Substitutions in a minibinder against a Zoogloea tetratricopeptide repeat protein

Target, a tetratricopeptide repeat protein from Zoogloea: MRRKILGTGLLMLALLATAAHASEYDCGSLENSLGPFDYNDPAMRVPTGENPMGQVRRVENVHFQPDMQFLNTRKFSPERLRAEFAYTLGAFPNHRIALNAVSRLEMLYSKQLPPIGKRFTADCFFDRAIRFRPEDKGVRFVYGVHLHQRGRFQDALKEYKLAETLGEDSANFYYNFGLLHADMKNWQEARRCAEIAYGQGAQLPGLAQRIQKAGHGTVTGGQARAAAVSEEATPSPAPEAR

Starting binder: SLEEAVKFFKKIFTPEGWEKFAKAAGLSPEEAAELRFLIQQVIENPDLLESLDPEERKRFERLFAFAYRAYLKYKKS

A model of the two together, with the target as the first chain:
């Protein structure tokens, strides 16, 4: 690295900063060069002449591979993963799987990867996702999980209820919703969510175990799995079949 | 020029543009991702540079020097 380049590098940093639109104390604009594209738009998965696998697959095949989404830090450094998730969420702000991945990465590596400003925090990725598509039920569900994992229970409850109102109804959703209610000691609602989740084929025993250990009865379908790994009691938006 | 480099990076901020740039500049996957994130942070966070501590500033300076070399290599290709 030459000294002339170092001086030019400082000027280049200043020029790049002035090219970006200045913003006040907030999560910033949706405007970017990568997108935004709607992750749920069917056209984003349709092959074109220039894009033979569709826009979603083109981005994911390079910037959101399975090992990246599962945080395989033996293969990809935490720094690399942060960069790839930021790229993916620039293209698709409402990419619910990438939102969960960046949330988990932040939780696990915040000391190694302290945020630089607010814009690339998980909260701000969710802020932009919600501003982009406020009715995206999957984003609301994943945001609820993110808030729940950080102990922000009342905020998480609001987002789970909104996701339910928007039509989120999967077994995985009700399993996680039940875990939140259990943490808040809303045992009647925890049982309601558990009966729905297990009735729809949820296989993780943690919710049923928590309800039973708290003295609020046995949940049908959860009993046969009660001896399974207790770590499944941790909130996660990931489907069990994944 | 520096102004040309800024316009170039904004232009190639697409999946295919970045992939072509990284390949032509001979960047490793790690180098490409780190440089890409640097550019994205600066473009999308205009107050960032004023908030850097000395170690963060040194890292950005090294990455931007690297970015400029990569740009020159690509420009020649």
């Amino acid at each position: 690295m030459r000294r002339k380049i170092l001086g030019t590098g400082l000027l280049m940093l200043a020029l790049l900063a002035t090219a970006a639109h200045a913003s006040e104390y907030d999560c910033g604009s949706l405007e970017n060069s990568l997108g935004p594209f709607d992750y749920n738009d069917p056209a984003m998965r349709v092959p074109t002449g220039e894009n033979p696998m569709g826009q979603v697959r083109r981005v994911e095949n390079v910037h959101f591979q399975p090992d990246m989404q599962f945080l395989n830090t033996r293969k990809f450094s935490p720094e690399r993963l942060r960069a790839e998730f930021a790229y993916t969420l620039g293209a698709f702000p409402n990419h619910r799987i990438a939102l969960n991945a960046v949330s988990r990465l932040e939780m696990l590596y915040s000391k190694q990867l302290p945020p630089i400003g607010k814009r690339f925090t998980a909260d701000c990725f969710f802020d932009r996702a919600i501003r982009f598509r406020p009715e995206d039920k999957g984003v609301r569900f994943v945001y609820g999980v993110h808030l729940h994992q950080r102990g922000r229970f009342q905020d998480a409850l609001k987002e789970y209820k909104l996701a339910e109102t928007l039509g989120e109804d999967s077994a995985n959703f009700y399993y996680n919703f039940g875990l939140l209610h259990a943490d808040m000691k809303n045992w009647q609602e925890a049982r309601r969510c558990a009966e729905i989740a297990y009735g729809q084929g949820a296989q993780l025993p943690g919710l049923a175990q928590r309800i039973q250990k708290a003295g609020h009865g046995t949940v049908t379908g959860g009993q046969a799995r009660a001896a399974a790994v207790s770590e499944e009691a941790t909130p996660s938006p990931a489907p069990e079949a994944r | 020029s520096l102004e040309e480099a800024v316009k170039f990076f904004k232009k190639i901020f697409t999946p295919e543009g970045w992939e072509k740039f990284a390949k032509a500049a001979g960047l490793s996957p790690e180098e490409a991702a780190e440089l890409r994130f640097l550019i994205q942070q600066v473009i999308e966070n205009p107050d960032l540079l004023e908030s850097l501590d000395p170690e963060e500033r040194k890292r950005f300076e090294r990455l931007f020097a690297f970015a400029y070399r990569a740009y020159l290599k690509y420009k020649k290709s």

All structures and binding effects described here were predicted by computation, and none were measured.

The first mutant carried P15D in the binder's second helix, where the proline lay against target R58. It was predicted to bind more weakly than the parent sequence and was dropped. No reliable binding arrangement emerged, so why an acid fared poorly beside an arginine remained unclear.

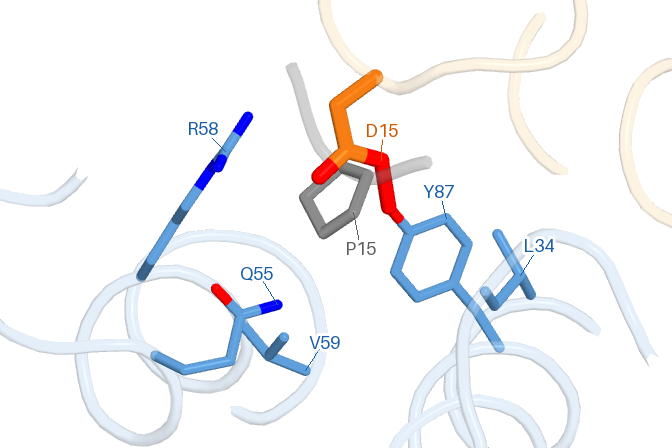
P15D near target L34, R58 and Y87, with the old side chain gray, the new one orange and target residues blue. Here and below, any dashes link polar atoms that lie close in one sampled model; some don't hold up in repeat predictions, and the text doesn't count them.

N45D changed a binder loop residue that rested against target R119. The mutant was predicted to bind far more tightly and became the parent sequence. D45 kept the contact, and binder R36 gained a hydrogen bond to the backbone of target A83. Aspartate is nearly the shape of asparagine but negatively charged, so attraction to the arginine was the likely benefit, although no salt bridge was seen.

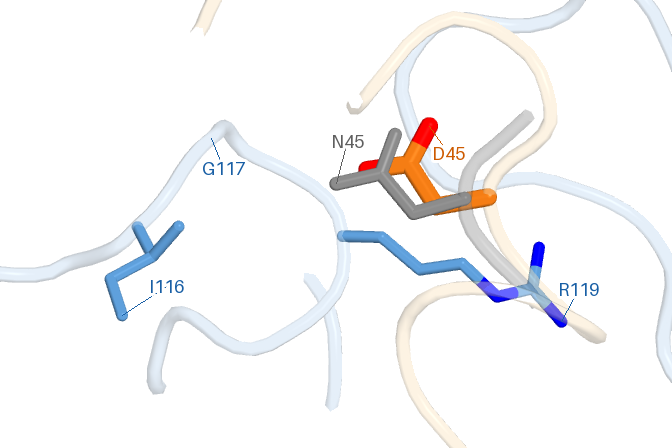
N45D beside target I116, G117 and R119.

E44Y and P46L came together. Binder E44, in the third helix, had a salt bridge and a backbone hydrogen bond with target R119 and touched F120, while the loop residue P46 met target A22. The pair was computed to be strongly unfavorable and was discarded. The binder could not be placed with confidence, perhaps because it had lost an acid near R119 or the proline's restraint on the loop.

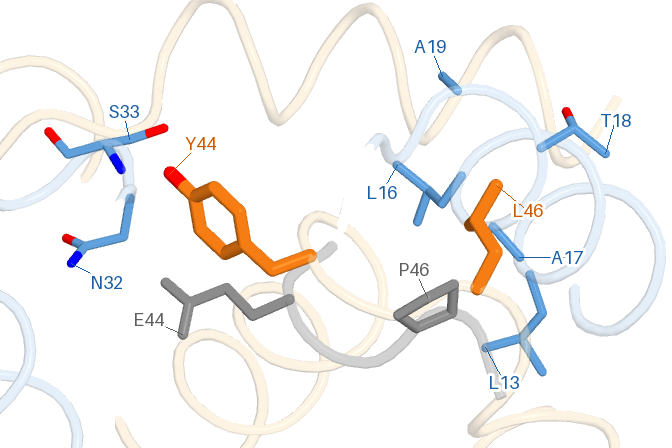
E44Y and P46L laid onto the parent pose, with target L13, L16, N32 and S33 among the residues drawn.

A32E and F37Q both fell in the binder's third helix. A32 had no lasting target contact, whereas F37 nestled among target R82, A83, A86 and F120. Predicted binding was much weaker, with no dependable pose, and neither substitution was kept. Losing the ring from a largely nonpolar patch was a plausible cause, though A32E could have contributed.

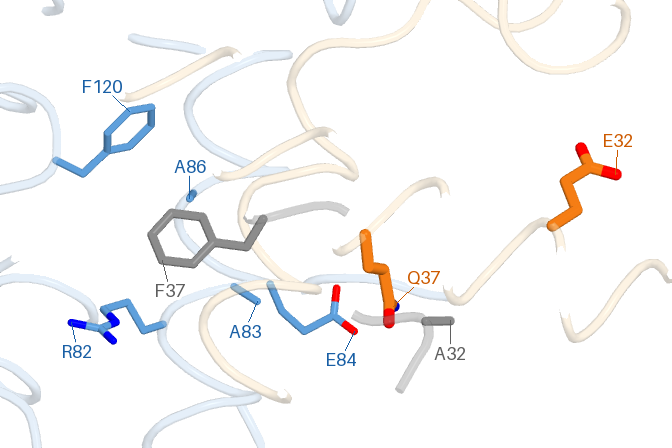
F37Q and A32E laid onto the parent pose, with target R82, A83, A86 and F120.

The next mutant combined K10E, F37K and Q40E. Binder K10 only grazed target L15, L16 and A19, F37 occupied the patch just described, and Q40 touched target A86 and F120 while hydrogen bonding to the A86 backbone. This set was computed to be highly unfavorable and was rejected. Its placement was uncertain. Burying charges near A86 and F120 would probably be costly, but the individual effects could not be separated.

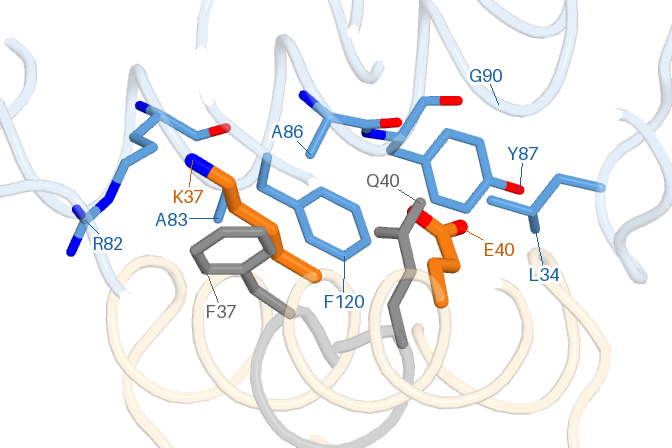
F37K and Q40E laid onto the parent pose, near target A83, A86, Y87 and F120.

F13H altered a binder loop residue lying against target S33 and L34, and R59Y a fifth-helix residue that just reached target I116. Together they were predicted to tighten binding, and both entered the parent sequence. H13 still touched target L34, and Y59 settled against target P114 and P115. Elsewhere, binder F37 reached I116, E56 met P115, and Q41 hydrogen bonded to the G117 backbone, while binder P15 left R58 and L48 left I116. Aromatic rings stack well on prolines, which may explain the gain, though Y59 was not tested alone.

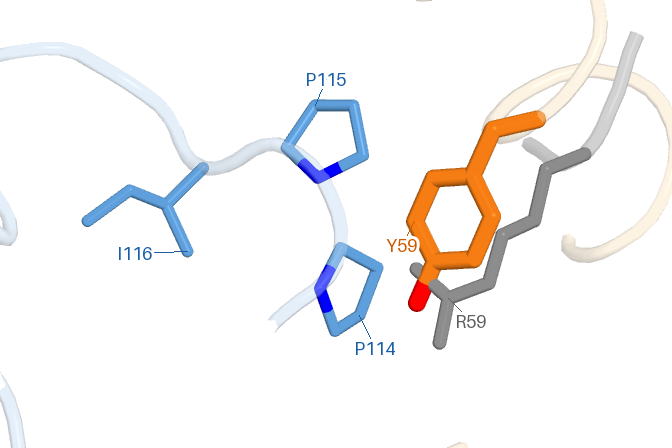
R59Y beside target P114, P115 and I116.

F8L, K11E and E30G followed. Binder F8 and K11 made no persistent target contact, but E30, in the third helix, hydrogen bonded to target S77 and leaned on R80. The mutant was predicted to bind far more weakly and was set aside. It yielded no trustworthy complex. Glycine removes those side-chain contacts and tends to loosen helices, although the other substitutions might also have disturbed the binder's fold.

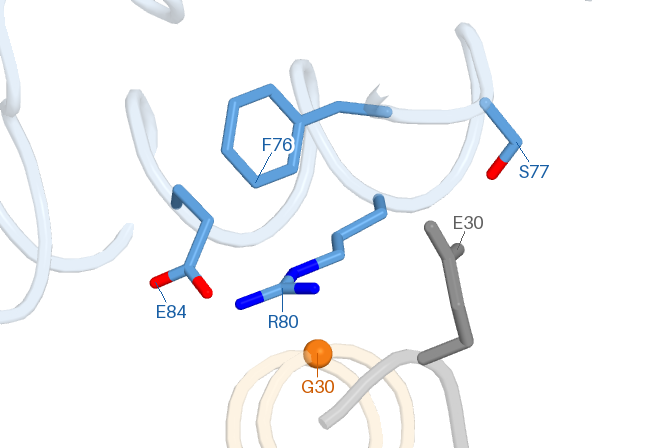
E30G near target S77, R80 and E84.

F37Q was then made alone, replacing a ring that by now touched target R82, A83, A86, I116 and F120. It was computed to be very unfavorable, and the parent sequence stood. The binder again lacked a convincing pose, this time through one substitution. A flexible, polar amide probably could not replace the ring between the target's helix and loop.

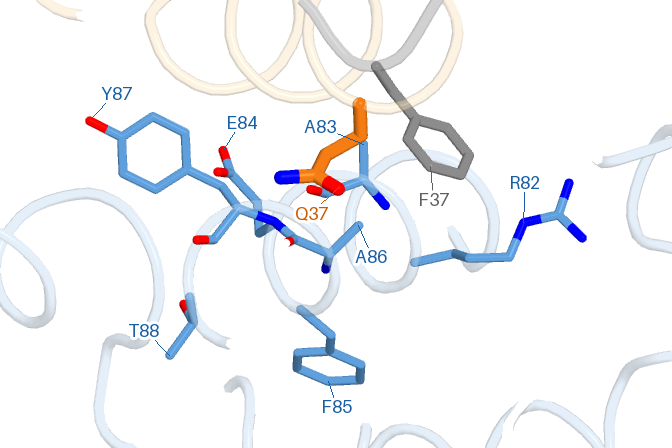
F37Q laid onto the parent pose, along target R82 through T88.

E30R reversed the binder's charge beside target S77 and R80, and F37W enlarged the ring near target A83, I116 and F120. Much weaker binding was predicted, so neither was retained. With no reliable structure, repulsion from R80 and crowding around the tryptophan both remained possible explanations.

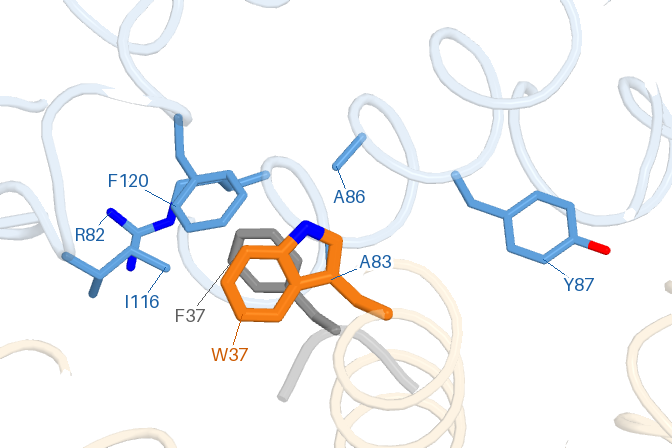
F37W among target A83, A86, I116 and F120.

Q41V replaced a third-helix glutamine that touched target F120 and hydrogen bonded to the backbone of target G117. The substitution was computed to be unfavorable and was not kept. V41 still met F120 but could not make the hydrogen bond. Binder Y59 and F60 also lost touch with target P115, although binder E30 gained a salt bridge to R80. The glutamine's amide had probably helped hold this target loop against the binder.

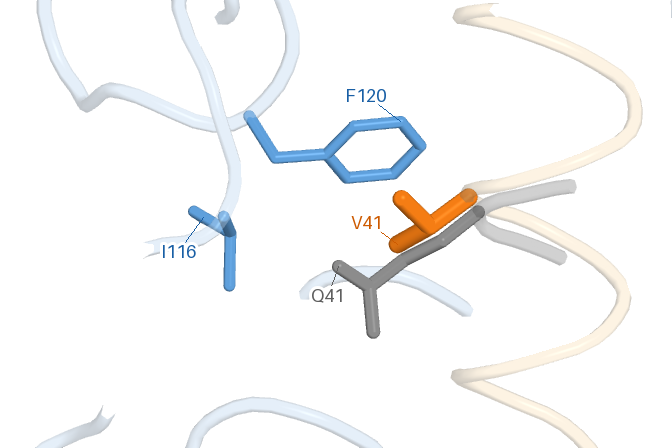
Q41V near target I116 and F120, with the old binder laid onto the new pose.

A5L changed a first-helix residue with no regular target contact, and F60Y a fifth-helix ring that rested on target P115 and I116. This mutant was predicted to bind more tightly and became the parent sequence. The binder shifted, Y60 hydrogen bonded to the backbone of target P115 and G117, and binder E30 formed a salt bridge with R80. L5 remained clear of the target. The new hydroxyl may have helped, but so might an effect of leucine within the binder.

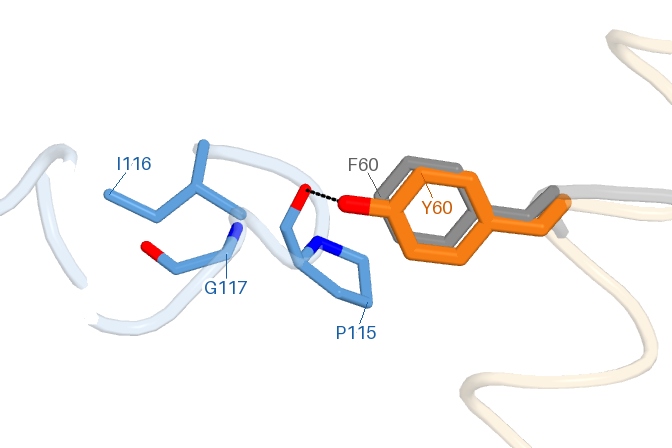
F60Y beside target P115, I116 and G117.

F37W was next made by itself, at the ring surrounded by target R82, A83, A86, I116 and F120. The mutant was predicted to bind far more weakly and was discarded. No credible pose was found. Since tryptophan is also aromatic and largely nonpolar, the site appeared to be selective for size and shape.

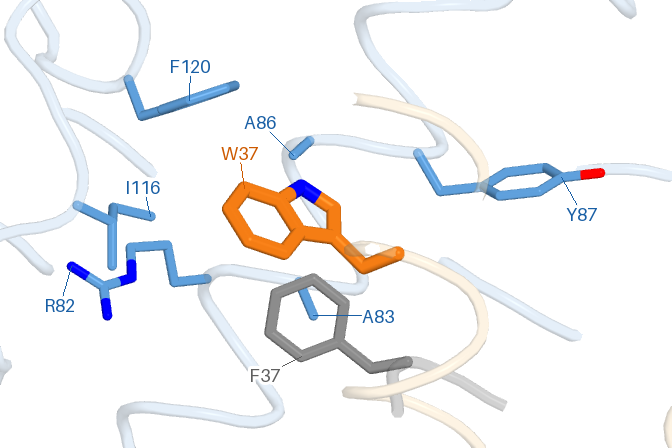
F37W with target R82, A83, A86, Y87, I116 and F120.

L48Y and E56K altered the binder's fourth and fifth helices, where L48 brushed target G117 and E56 lay against target P115. The combination was computed to be strongly unfavorable and was dropped. The binder's position was unresolved, and the earlier contacts did not explain so large a loss.

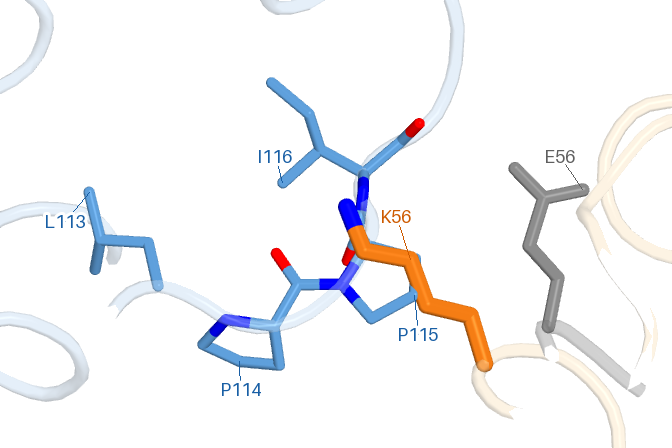
E56K laid onto the parent pose, near target P114, P115 and I116.

Another mutant joined A33V, E34L and Y60F. Binder A33 lightly touched target R80, A83 and E84, binder E34 had no consistent partner, and Y60 hydrogen bonded to the target backbone at P115 and G117. Tighter binding was predicted, and all three were carried forward. V33 fitted against target A83 and E84, binder L34 reached target E79, and F60 returned to P115 and I116. Binder H13 and E30 gained hydrogen bonds to target S33 and S77, respectively, and binder R36 met target L34. The salt bridges from E30 to R80 and from R36 to E84 were lost, as was F37's contact with R82. Fuller nonpolar coverage of the target helix may have outweighed these losses, and the hydroxyl at position 60 appeared dispensable.

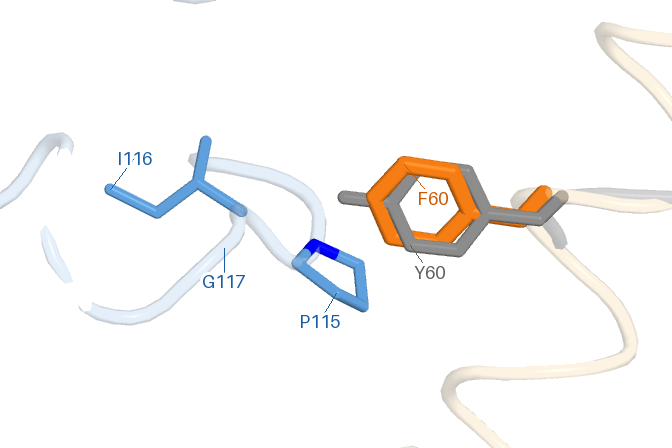
Y60F beside target P115, I116 and G117.

Q41L and D45W replaced the binder glutamine that bonded to target G117 and touched F120, and the aspartate beside target R119. The pair was computed to be very unfavorable and was rejected. L41 touched F120 without the hydrogen bond, and W45 spread over R119 and F120. Binder E55 and E56 gained contacts along target P115 to G117, but binder E44 lost its backbone hydrogen bond to R119, Q40 left F120, and P15 left target L34. Extra nonpolar surface seemed a poor exchange for the amide and the charge.

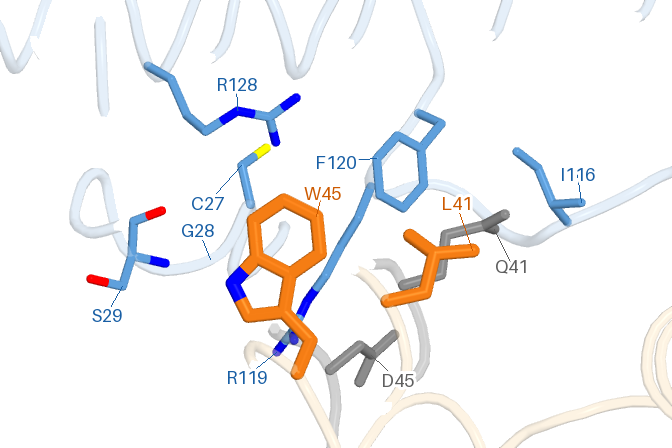
D45W and Q41L near target I116, R119 and F120.

D45N restored the binder's original residue against target R119. The mutant was predicted to bind much more weakly, so aspartate stayed. N45 touched and even hydrogen bonded to R119, but the pose shifted, binder Q41 lost its bond to G117, and Q40 and P15 parted from target F120 and L34. Read alongside N45D, this suggested that negative charge mattered more here than a hydrogen bond.

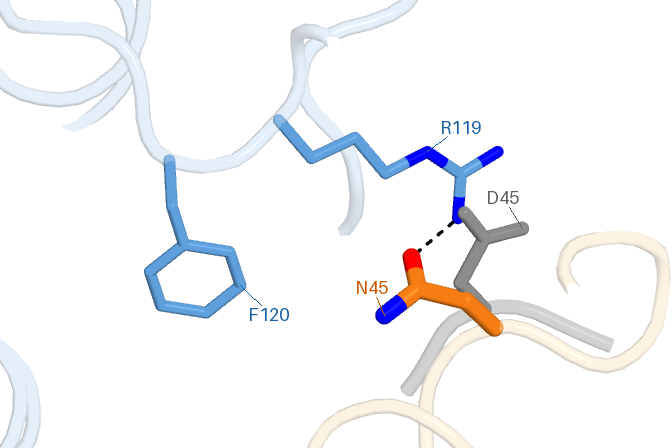
D45N beside target R119 and F120, with the old binder laid onto the new pose.

P29V changed a binder proline that skimmed target R80, and F37Y added a hydroxyl to the ring among target A83, A86, I116 and F120. They were computed to be highly unfavorable together and were not retained. No well-defined complex resulted. The hydroxyl may not have fitted this snug site, though P29V could have shared responsibility.

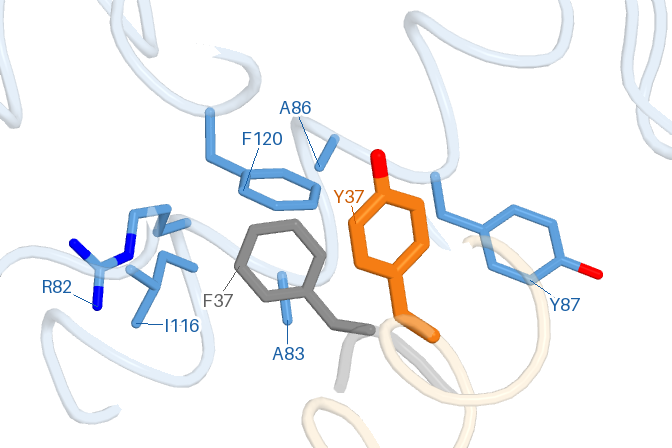
F37Y among target A83, A86, I116 and F120.

E30P and R36Y both lay in the binder's third helix. E30 hydrogen bonded to target S77 and touched R80, while R36 hydrogen bonded to target S33 and lay along target L34 and Y87. Predicted binding was weaker, and the parent sequence was unchanged. Y36 preserved the arginine's contacts, whereas P30 touched R80 without bonding to S77. Losing that bond and the acid was a likely cause, although neither substitution was isolated.

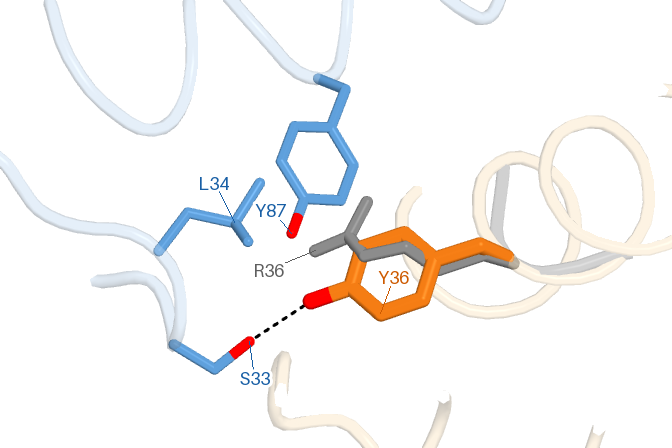
R36Y beside target S33, L34 and Y87.

The best design was therefore the mutant produced by A33V, E34L and Y60F. It differed from the start by A5L, F13H, A33V, E34L, N45D and R59Y, and it was predicted to bind far more tightly, with a confidently modelled interface.

Final binder: SLEELVKFFKKIHTPEGWEKFAKAAGLSPEEAVLLRFLIQQVIEDPDLLESLDPEERKYFERLFAFAYRAYLKYKKS

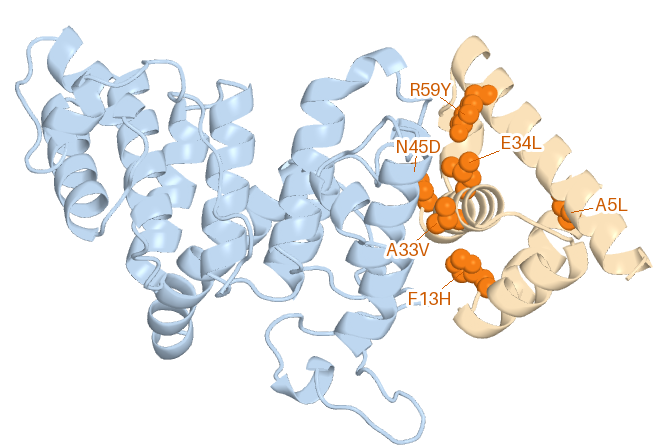
The final complex, with the target pale blue, the binder pale orange and side chains that differ from the start as orange spheres.

For this target, the predictions most clearly favored phenylalanine at binder position 37, among target A83, A86, I116 and F120, an acid at 45 beside target R119, and glutamine at 41 to reach the backbone of target G117. Evidence from combined substitutions also favored aromatic rings at 59 and 60 against target P114 to I116, nonpolar side chains at 33 and 34 along the target helix bearing E79 and A83, and keeping E30 near target S77 and R80 and E44 near R119. Binder H13, P15 and R36 covered target S33 and L34. The predictions argued against polar or larger residues at 37, neutral residues at 45, nonpolar residues at 41 and aspartate at 15.